Target, a DUF4145 domain-containing protein from Streptomyces: MSRTPELPWPVPDERFRHWASQFADMHDLVRDLVIPSGLPRAAESVLTTARELIRMSYYRYEFMMIGAATSVIAIETALTDRYGKGTLAGHLGKARADGLLTEEQYDLLDSCGRPIRNSYAHGDLTHAVLTPPLAIGMVRTSITILAELHASPRPGTTASSE

Starting minibinder, 78 residues: MKKKKIKRALKEQKFAFRLFFQDNGSSSSSSSGNGFGFTDDDDFIDAYTEDILDQLDVDDDDDFKEFRKVIKKEIKKR

The predicted pose of the binder on its target:
Amino acid sequence: MSRTPELPWPVPDERFRHWASQFADMHDLVRDLVIPSGLPRAAESVLTTARELIRMSYYRYEFMMIGAATSVIAIETALTDRYGKGTLAGHLGKARADGLLTEEQYDLLDSCGRPIRNSYAHGDLTHAVLTPPLAIGMVRTSITILAELHASPRPGTTASSE
Amino acid sequence: MKKKKIKRALKEQKFAFRLFFQDNGSSSSSSSGNGFGFTDDDDFIDAYTEDILDQLDVDDDDDFKEFRKVIKKEIKKR
Repeated sequence: MSRTPELPWPVPDERFRHWASQFADMHDLVRDLVIPSGLPRAAESVLTTARELIRMSYYRYEFMMIGAATSVIAIETALTDRYGKGTLAGHLGKARADGLLTEEQYDLLDSCGRPIRNSYAHGDLTHAVLTPPLAIGMVRTSITILAELHASPRPGTTASSE
Repeated sequence: MKKKKIKRALKEQKFAFRLFFQDNGSSSSSSSGNGFGFTDDDDFIDAYTEDILDQLDVDDDDDFKEFRKVIKKEIKKR
């Protein structure tokens, strides 16, 4: 006989009623969030976690916001690895100046991504209001940007093979 | 005040809308296999507006109409 306390079965979060009528619908919503091969293991793990948070938000709507914020954190980690210590705002500016971000990608991350990440990191969920379409879009954009960042040669390599 | 929250929410939505509709590629998203299953843009706009205003704890009909009008305008820009 189990001594584990009986926990309630998960139930659909009513806030998802307009977006999905059954859990299987969430698989369709995240199916196109494809994480490419060749990313560092840590980055792949963080993006996979973000995608799973979106999928599981069927049962807890707040997971959608955490998933979007997590995908921005993956970008922040990659930029810190590339540029060293600094703020996300500063690193986004450097990435844009280096041609690693389009103007639209920079604007999205600086105007929406960074505030979402900051609000969630401080526990202030009232500053960032996401819907499933927007959270999925943020994760999709983060996957694209992270893949592009990791495909780009790092500055400072001084090879003498000329 | 809730009006300030609504303004901020609209600003954040504006950027993400461009990415969401860019990826779909079709002008008739209500009939496509985009995963959300809406048959009419107005139904999507209503669901979107209700979701955000519910998150903001806003139940004023005038605020709903104002928000919906802005969201519909952003979607129609395509």

The binder's first helix lies along target residues Asp107 to Cys112 and the loop around Val129. Its long connecting loop reaches Leu29 and Pro133, and its second helix covers His18, Trp19, Tyr61 and Thr131. Every structure and binding change described here is a computed prediction, not a measurement.

## Trial 1: F20Y/E50Q

Variant F20Y/E50Q gives predicted affinity on a par with the starting design, which remains the incumbent. Binder Tyr20 only grazes target Pro133, where Phe20 packed. Gln50 still rests against target His18 but loses the glutamate's hydrogen bond to it. Neither weakened contact seems decisive here.

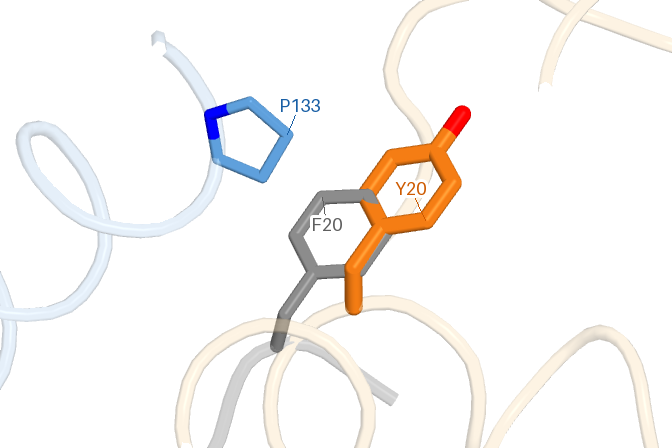
F20Y beside target Pro133, with the old side chain gray, the new one orange and target residues blue. Throughout, dashed lines are the polar contacts of just the one model drawn; the text follows the consensus of the predictions, so the two can differ.

## Trial 2: A9P/A47E

A9P/A47E is evaluated for binding, and the prediction is strongly unfavorable. No reliable pose emerges. Binder Ala9 had no steady target contact, but proline can disrupt its helix. Ala47 sat against target His18 and Trp19, where a larger, charged glutamate may not fit. Either mutation could be responsible.

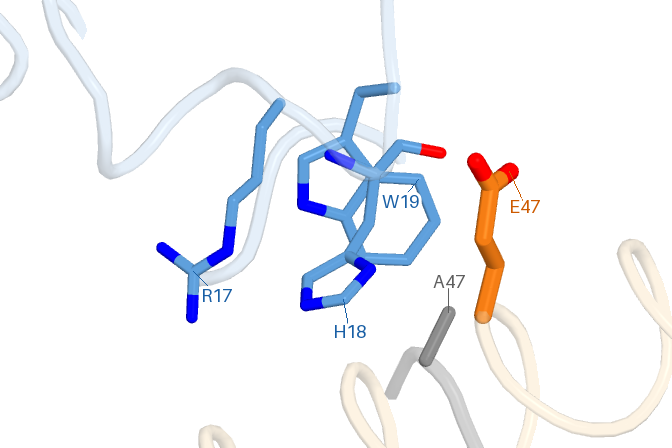
A47E, with the variant laid onto the earlier pose, near target Arg17, His18 and Trp19.

## Trial 3: A16Q

Predicted affinity after A16Q is essentially unchanged. Gln16, in the binder's first helix, keeps the alanine's contact with target Leu134 and also reaches Cys112, while binder Leu56 leaves target Val129. There seems to be room for a longer side chain, but no clear reward.

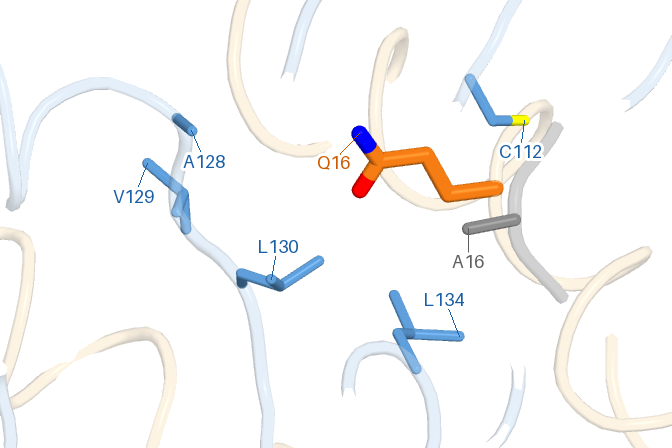
A16Q, with the old binder laid onto the new pose, near target Cys112, Val129 and Leu134.

## Trial 4: Q22K

Variant Q22K comes out at predicted parity. Glutamine and lysine at this binder loop position both merely brush target Glu104. The new positive charge forms no salt bridge, which may explain the lack of effect.

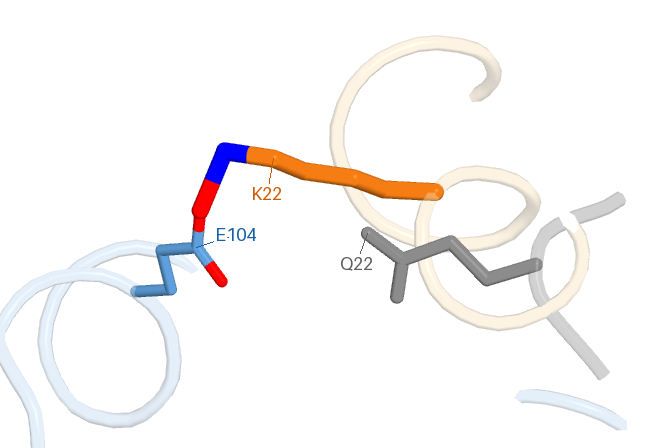
Q22K beside target Glu104.

## Trial 5: D51S

The predicted effect of D51S on binding is neutral. Ser51, in the binder's second helix, keeps the aspartate's hydrogen bonds to target Trp19 and Tyr61, though it loses contact with Thr131. Hydrogen bonding therefore seems to matter more here than negative charge.

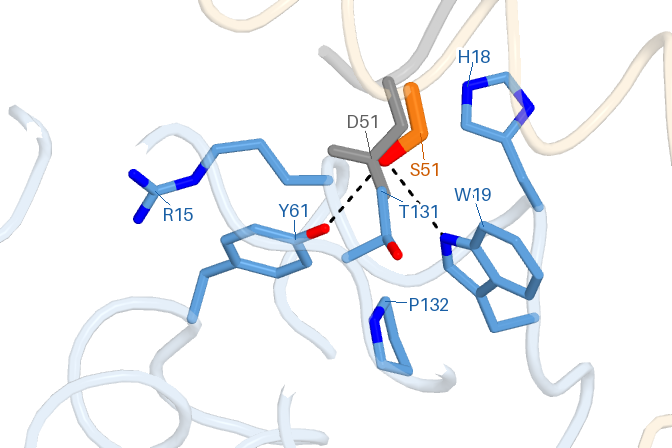
D51S among target residues including Trp19, Tyr61 and Thr131.

## Trial 6: F36W

Affinity after F36W is predicted to stay about the same. In the binder's loop, tryptophan covers the same hydrophobic patch as phenylalanine: target Trp19, Leu29, Pro132, Pro133 and Ile136. The larger ring fits but finds no new partner.

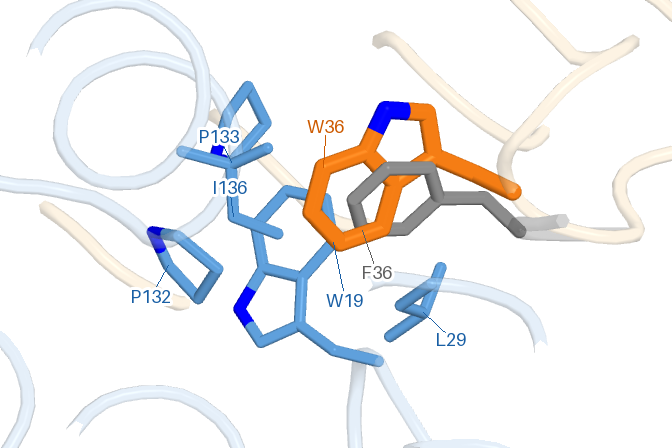
F36W against target Trp19, Leu29, Pro132, Pro133 and Ile136.

## Trial 7: S32K

Variant S32K brings a predicted affinity gain and becomes the incumbent. Neither serine nor lysine at this binder loop position touches the target steadily. Binder Phe15 leaves target Asp107 and binder Leu56 leaves target Val129, but both also happened in neutral trials. The contacts do not explain the gain.

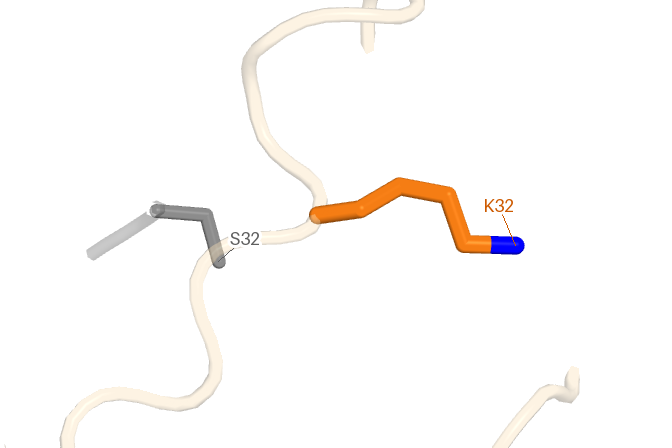
S32K, with the old binder laid onto the new pose and no target residue close enough to draw.

## Trial 8: F36L/F38L/Y48F

For F36L/F38L/Y48F, the predicted effect on binding is unfavorable. Binder Leu36 no longer reaches target Pro132 or Ile136, while Leu38 stays on target Trp19. Binder Phe48 lacks the hydroxyl that hydrogen-bonded to target Thr131 and also loses Leu134. Thinner coverage of this surface is a plausible cause, though the mutations cannot be judged separately.

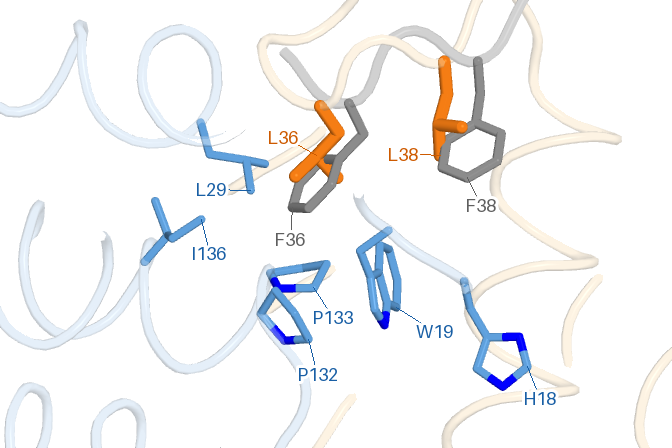
F36L and F38L near target Trp19, Leu29, Pro132, Pro133 and Ile136.

## Trial 9: E12W/Q22R

Predicted affinity after E12W/Q22R is improved, and the variant takes over as incumbent. Glu12, in the binder's first helix, only skimmed target His127 and Val129. Trp12 nestles against Cys112, Pro115, Ile116, Ala128 and Val129 and hydrogen-bonds to the Val129 backbone. An indole suits such a site, offering a broad nonpolar face and an NH donor.

Binder Arg22 gives up the contact that Gln22 had made with target Leu108. Tryptophan is thus the likelier source of the gain, although it is not tested alone.

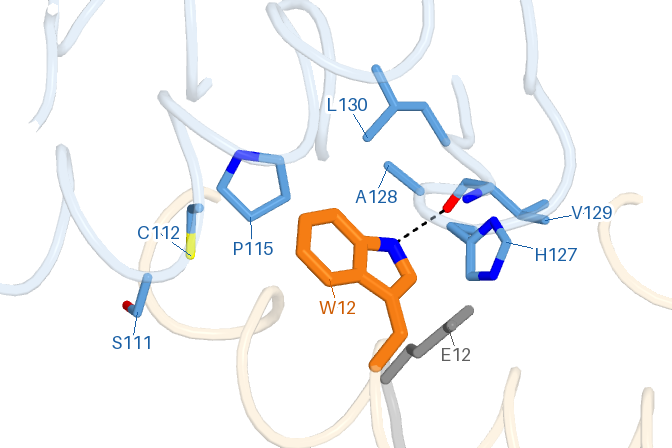
E12W among target residues including Cys112, Pro115, Ala128 and Val129.

## Trial 10: G33I/Y48I

Variant G33I/Y48I shows a predicted affinity loss. Binder Tyr48 spanned target Trp19, Thr131, Pro133 and Leu134, whereas the shorter Ile48 reaches only Trp19. Binder position 33 makes no steady contact either way, though replacing glycine could restrict the loop. The lost ring is the more visible explanation, but both may contribute.

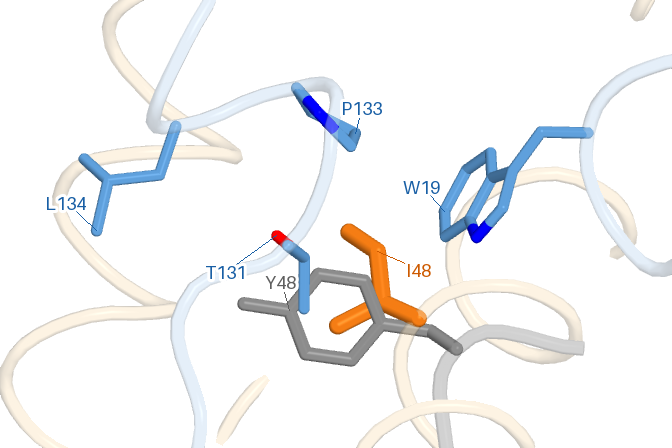
Y48I near target Trp19, Thr131, Pro133 and Leu134.

## Trial 11: R8K/F38V/E50Y

R8K/F38V/E50Y draws an unfavorable binding prediction. Binder Lys8, like the arginine, hardly meets target His127. Val38 loses the phenylalanine's contact with target Trp19. Tyr50 stays on target His18 but cannot keep the salt bridge to Arg17 that binder Glu50 makes in the incumbent. Either lost interaction could account for the decline.

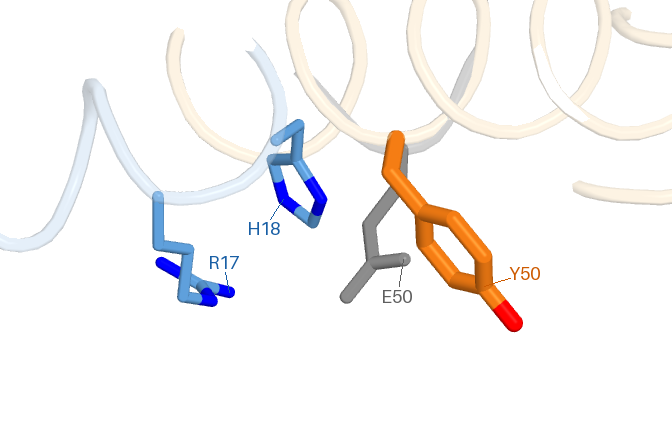
E50Y beside target Arg17 and His18.

## Trial 12: D23R/D54E

Affinity after D23R/D54E is predicted to improve, making this the incumbent. Asp54, in the binder's second helix, barely reached target Arg17. Glu54, a methylene longer, forms a salt bridge with it.

Binder Asp23 no longer had a steady contact in the previous incumbent, and Arg23 has none either, though nearby Phe21 now leans on target Arg140. The salt bridge is the most direct explanation, but its effect is not isolated.

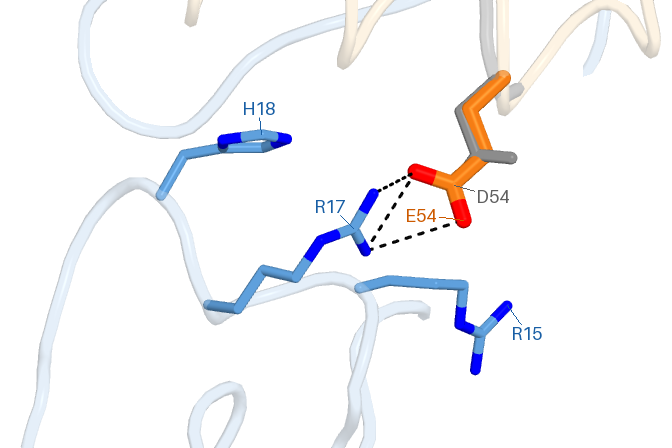
D54E near target Arg15, Arg17 and His18.

## Trial 13: F15I/R23K/F36Y

Variant F15I/R23K/F36Y yields a predicted gain and replaces the incumbent. Binder Ile15 sits against target Ser111, where Phe15 only brushed Cys112. Unlike the arginine, binder Lys23 engages the target, with a salt bridge to Asp32 and a hydrogen bond to the Leu29 backbone.

Binder Tyr36 keeps target Leu29 and Pro133 but gives up Trp19, Pro132 and Ile136, so full coverage of that patch appears dispensable. The new contacts may outweigh the loss, though no single mutation can take the credit.

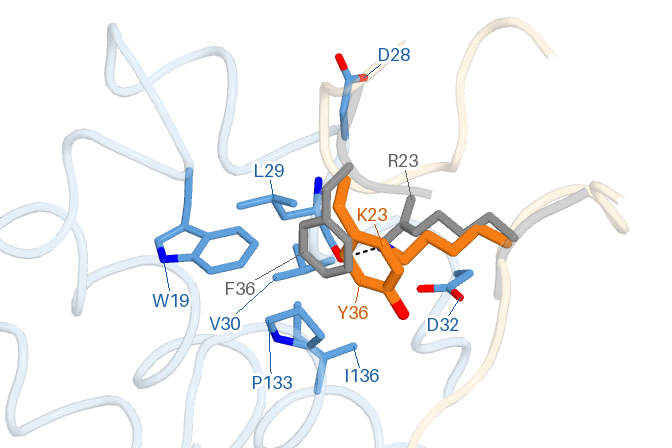
F36Y and R23K near target residues including Leu29, Asp32 and Pro133.

## Trial 14: Q13N

The binding prediction for Q13N is strongly unfavorable. Gln13, in the binder's first helix, hydrogen-bonds to the backbone of target Val129. Asn13 has the same amide on a shorter arm and only grazes Val129 and Leu134. Neighboring Trp12 loses its own bond to that backbone too, suggesting that the glutamine's reach holds both in place.

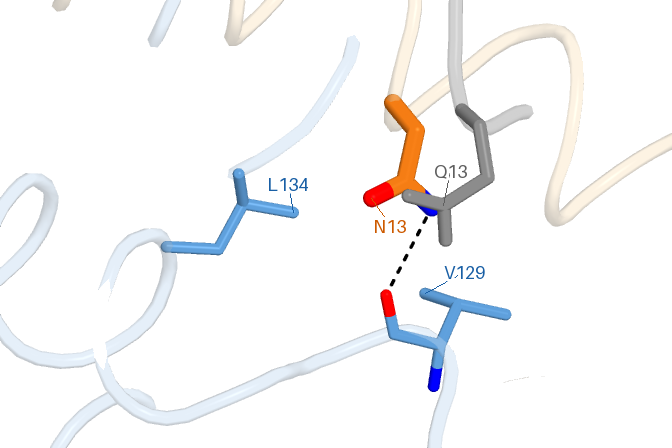
Q13N beside target Val129 and Leu134.

## Trial 15: L19M

Predicted affinity after L19M is sharply reduced. Leu19, in the binder's first helix, fits against target Cys112, Gly137 and Met138. Met19 keeps Cys112 but lies toward Asp107 and Leu108, which binder Arg18 stops packing against. Binder Phe20 also leaves target Pro133. Branched leucine may fill this spot better than a long, flexible chain.

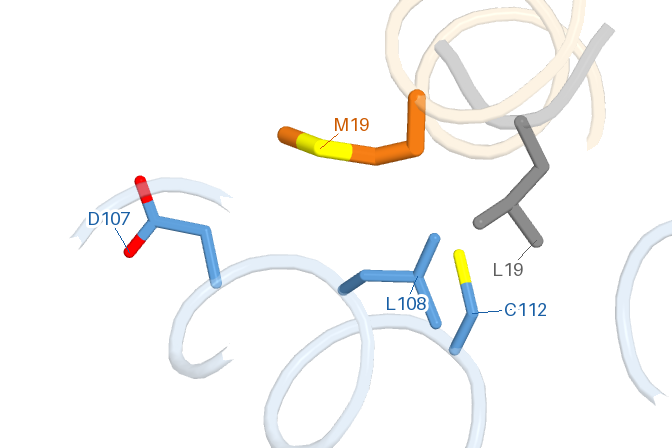
L19M, with the old binder laid onto the new pose, near target Asp107, Leu108 and Cys112.

## Trial 16: L19M/K23E

Variant L19M/K23E registers a predicted affinity loss. Binder Met19 now touches target Cys112, Ile116 and Met138, again missing Gly137. Binder Glu23 loses the lysine's links to target Leu29 and Asp32, as expected for a carboxylate facing an acidic partner. Yet the decline is smaller than with L19M alone, so K23E cannot be assigned a cost of its own. The different placement of methionine may matter.

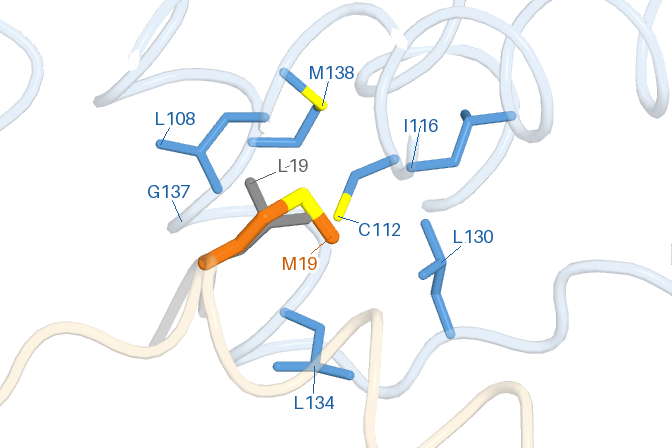
L19M among target residues including Cys112, Ile116, Gly137 and Met138.

## Trial 17: E50D

E50D is predicted to be strongly unfavorable for binding. Binder Asp50 keeps the charge but loses the salt bridge to target Arg17 and scarcely touches His18. The pose shifts, and binder Trp12 comes away from target Val129. Side-chain length seems important: glutamine, which matches glutamate's reach, was tolerated in trial 1, although that design had no Arg17 salt bridge to lose.

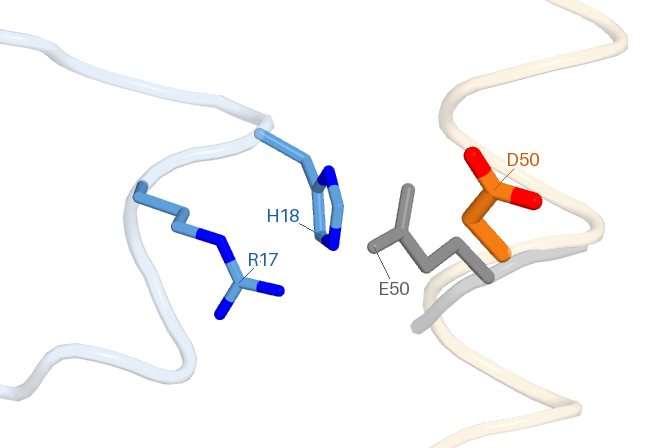
E50D beside target Arg17 and His18.

## Trial 18: A47T

Affinity after A47T is predicted to fall. Thr47, in the binder's second helix, keeps the alanine's contact with target His18 and adds Trp19. Elsewhere, binder Lys23 loses its bonds to target Leu29 and Asp32. The branched side chain may nudge the binder out of position, and it is also less suited to a helix.

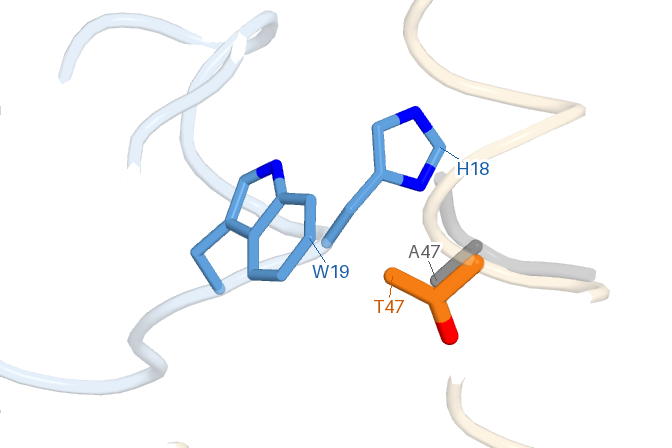
A47T against target His18 and Trp19.

## The resulting design

The best design is the incumbent from trial 13, which carries E12W/F15I/Q22R/D23K/S32K/F36Y/D54E. Its modelled interface is confident, and it is predicted to bind far better than the starting design.

Final sequence: MKKKKIKRALKWQKIAFRLFFRKNGSSSSSSKGNGYGFTDDDDFIDAYTEDILEQLDVDDDDDFKEFRKVIKKEIKKR

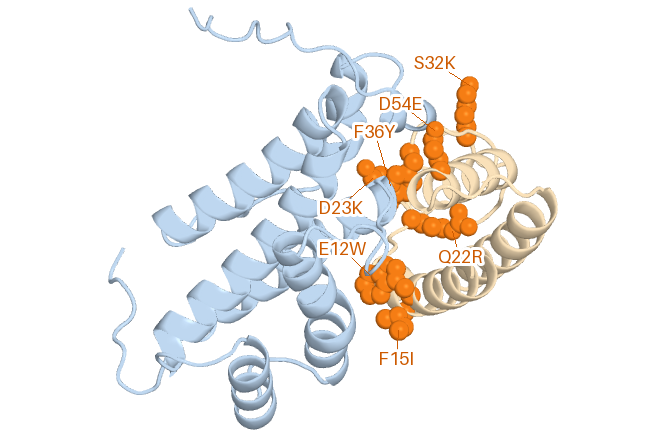
The whole final complex, with the target pale blue, the binder pale orange and side chains that differ from the start as orange spheres.

## What the target wants

On the binder's first helix, the predictions favor tryptophan at 12, between target Cys112, Pro115 and Val129, and glutamine at 13 to reach the Val129 backbone. They also favor leucine at 19, against target Cys112, Gly137 and Met138.

Around target Trp19 and Pro133, they favor keeping the binder's aromatic cluster of Phe38, Phe44 and Tyr48, although Phe44 is never varied and the others change only in combination. Phenylalanine, tryptophan and tyrosine all appear acceptable at binder position 36. Position 47 does best as alanine, and either aspartate or serine at 51 can hydrogen-bond to target Trp19 and Tyr61.

At the edges, the favored design places glutamates at binder positions 50 and 54 against target Arg17, and lysine at 23 against target Asp32. The evidence for 54 and 23 comes from combined mutations. Binder Lys32 is also favored, for no reason visible in the contacts.

The predictions argue against shortening binder Gln13 or Glu50, putting methionine at 19, enlarging Ala47, or trading the aromatic cluster for smaller aliphatic residues. Even a conservative substitution can be costly in these models when it changes a side chain's reach or shape.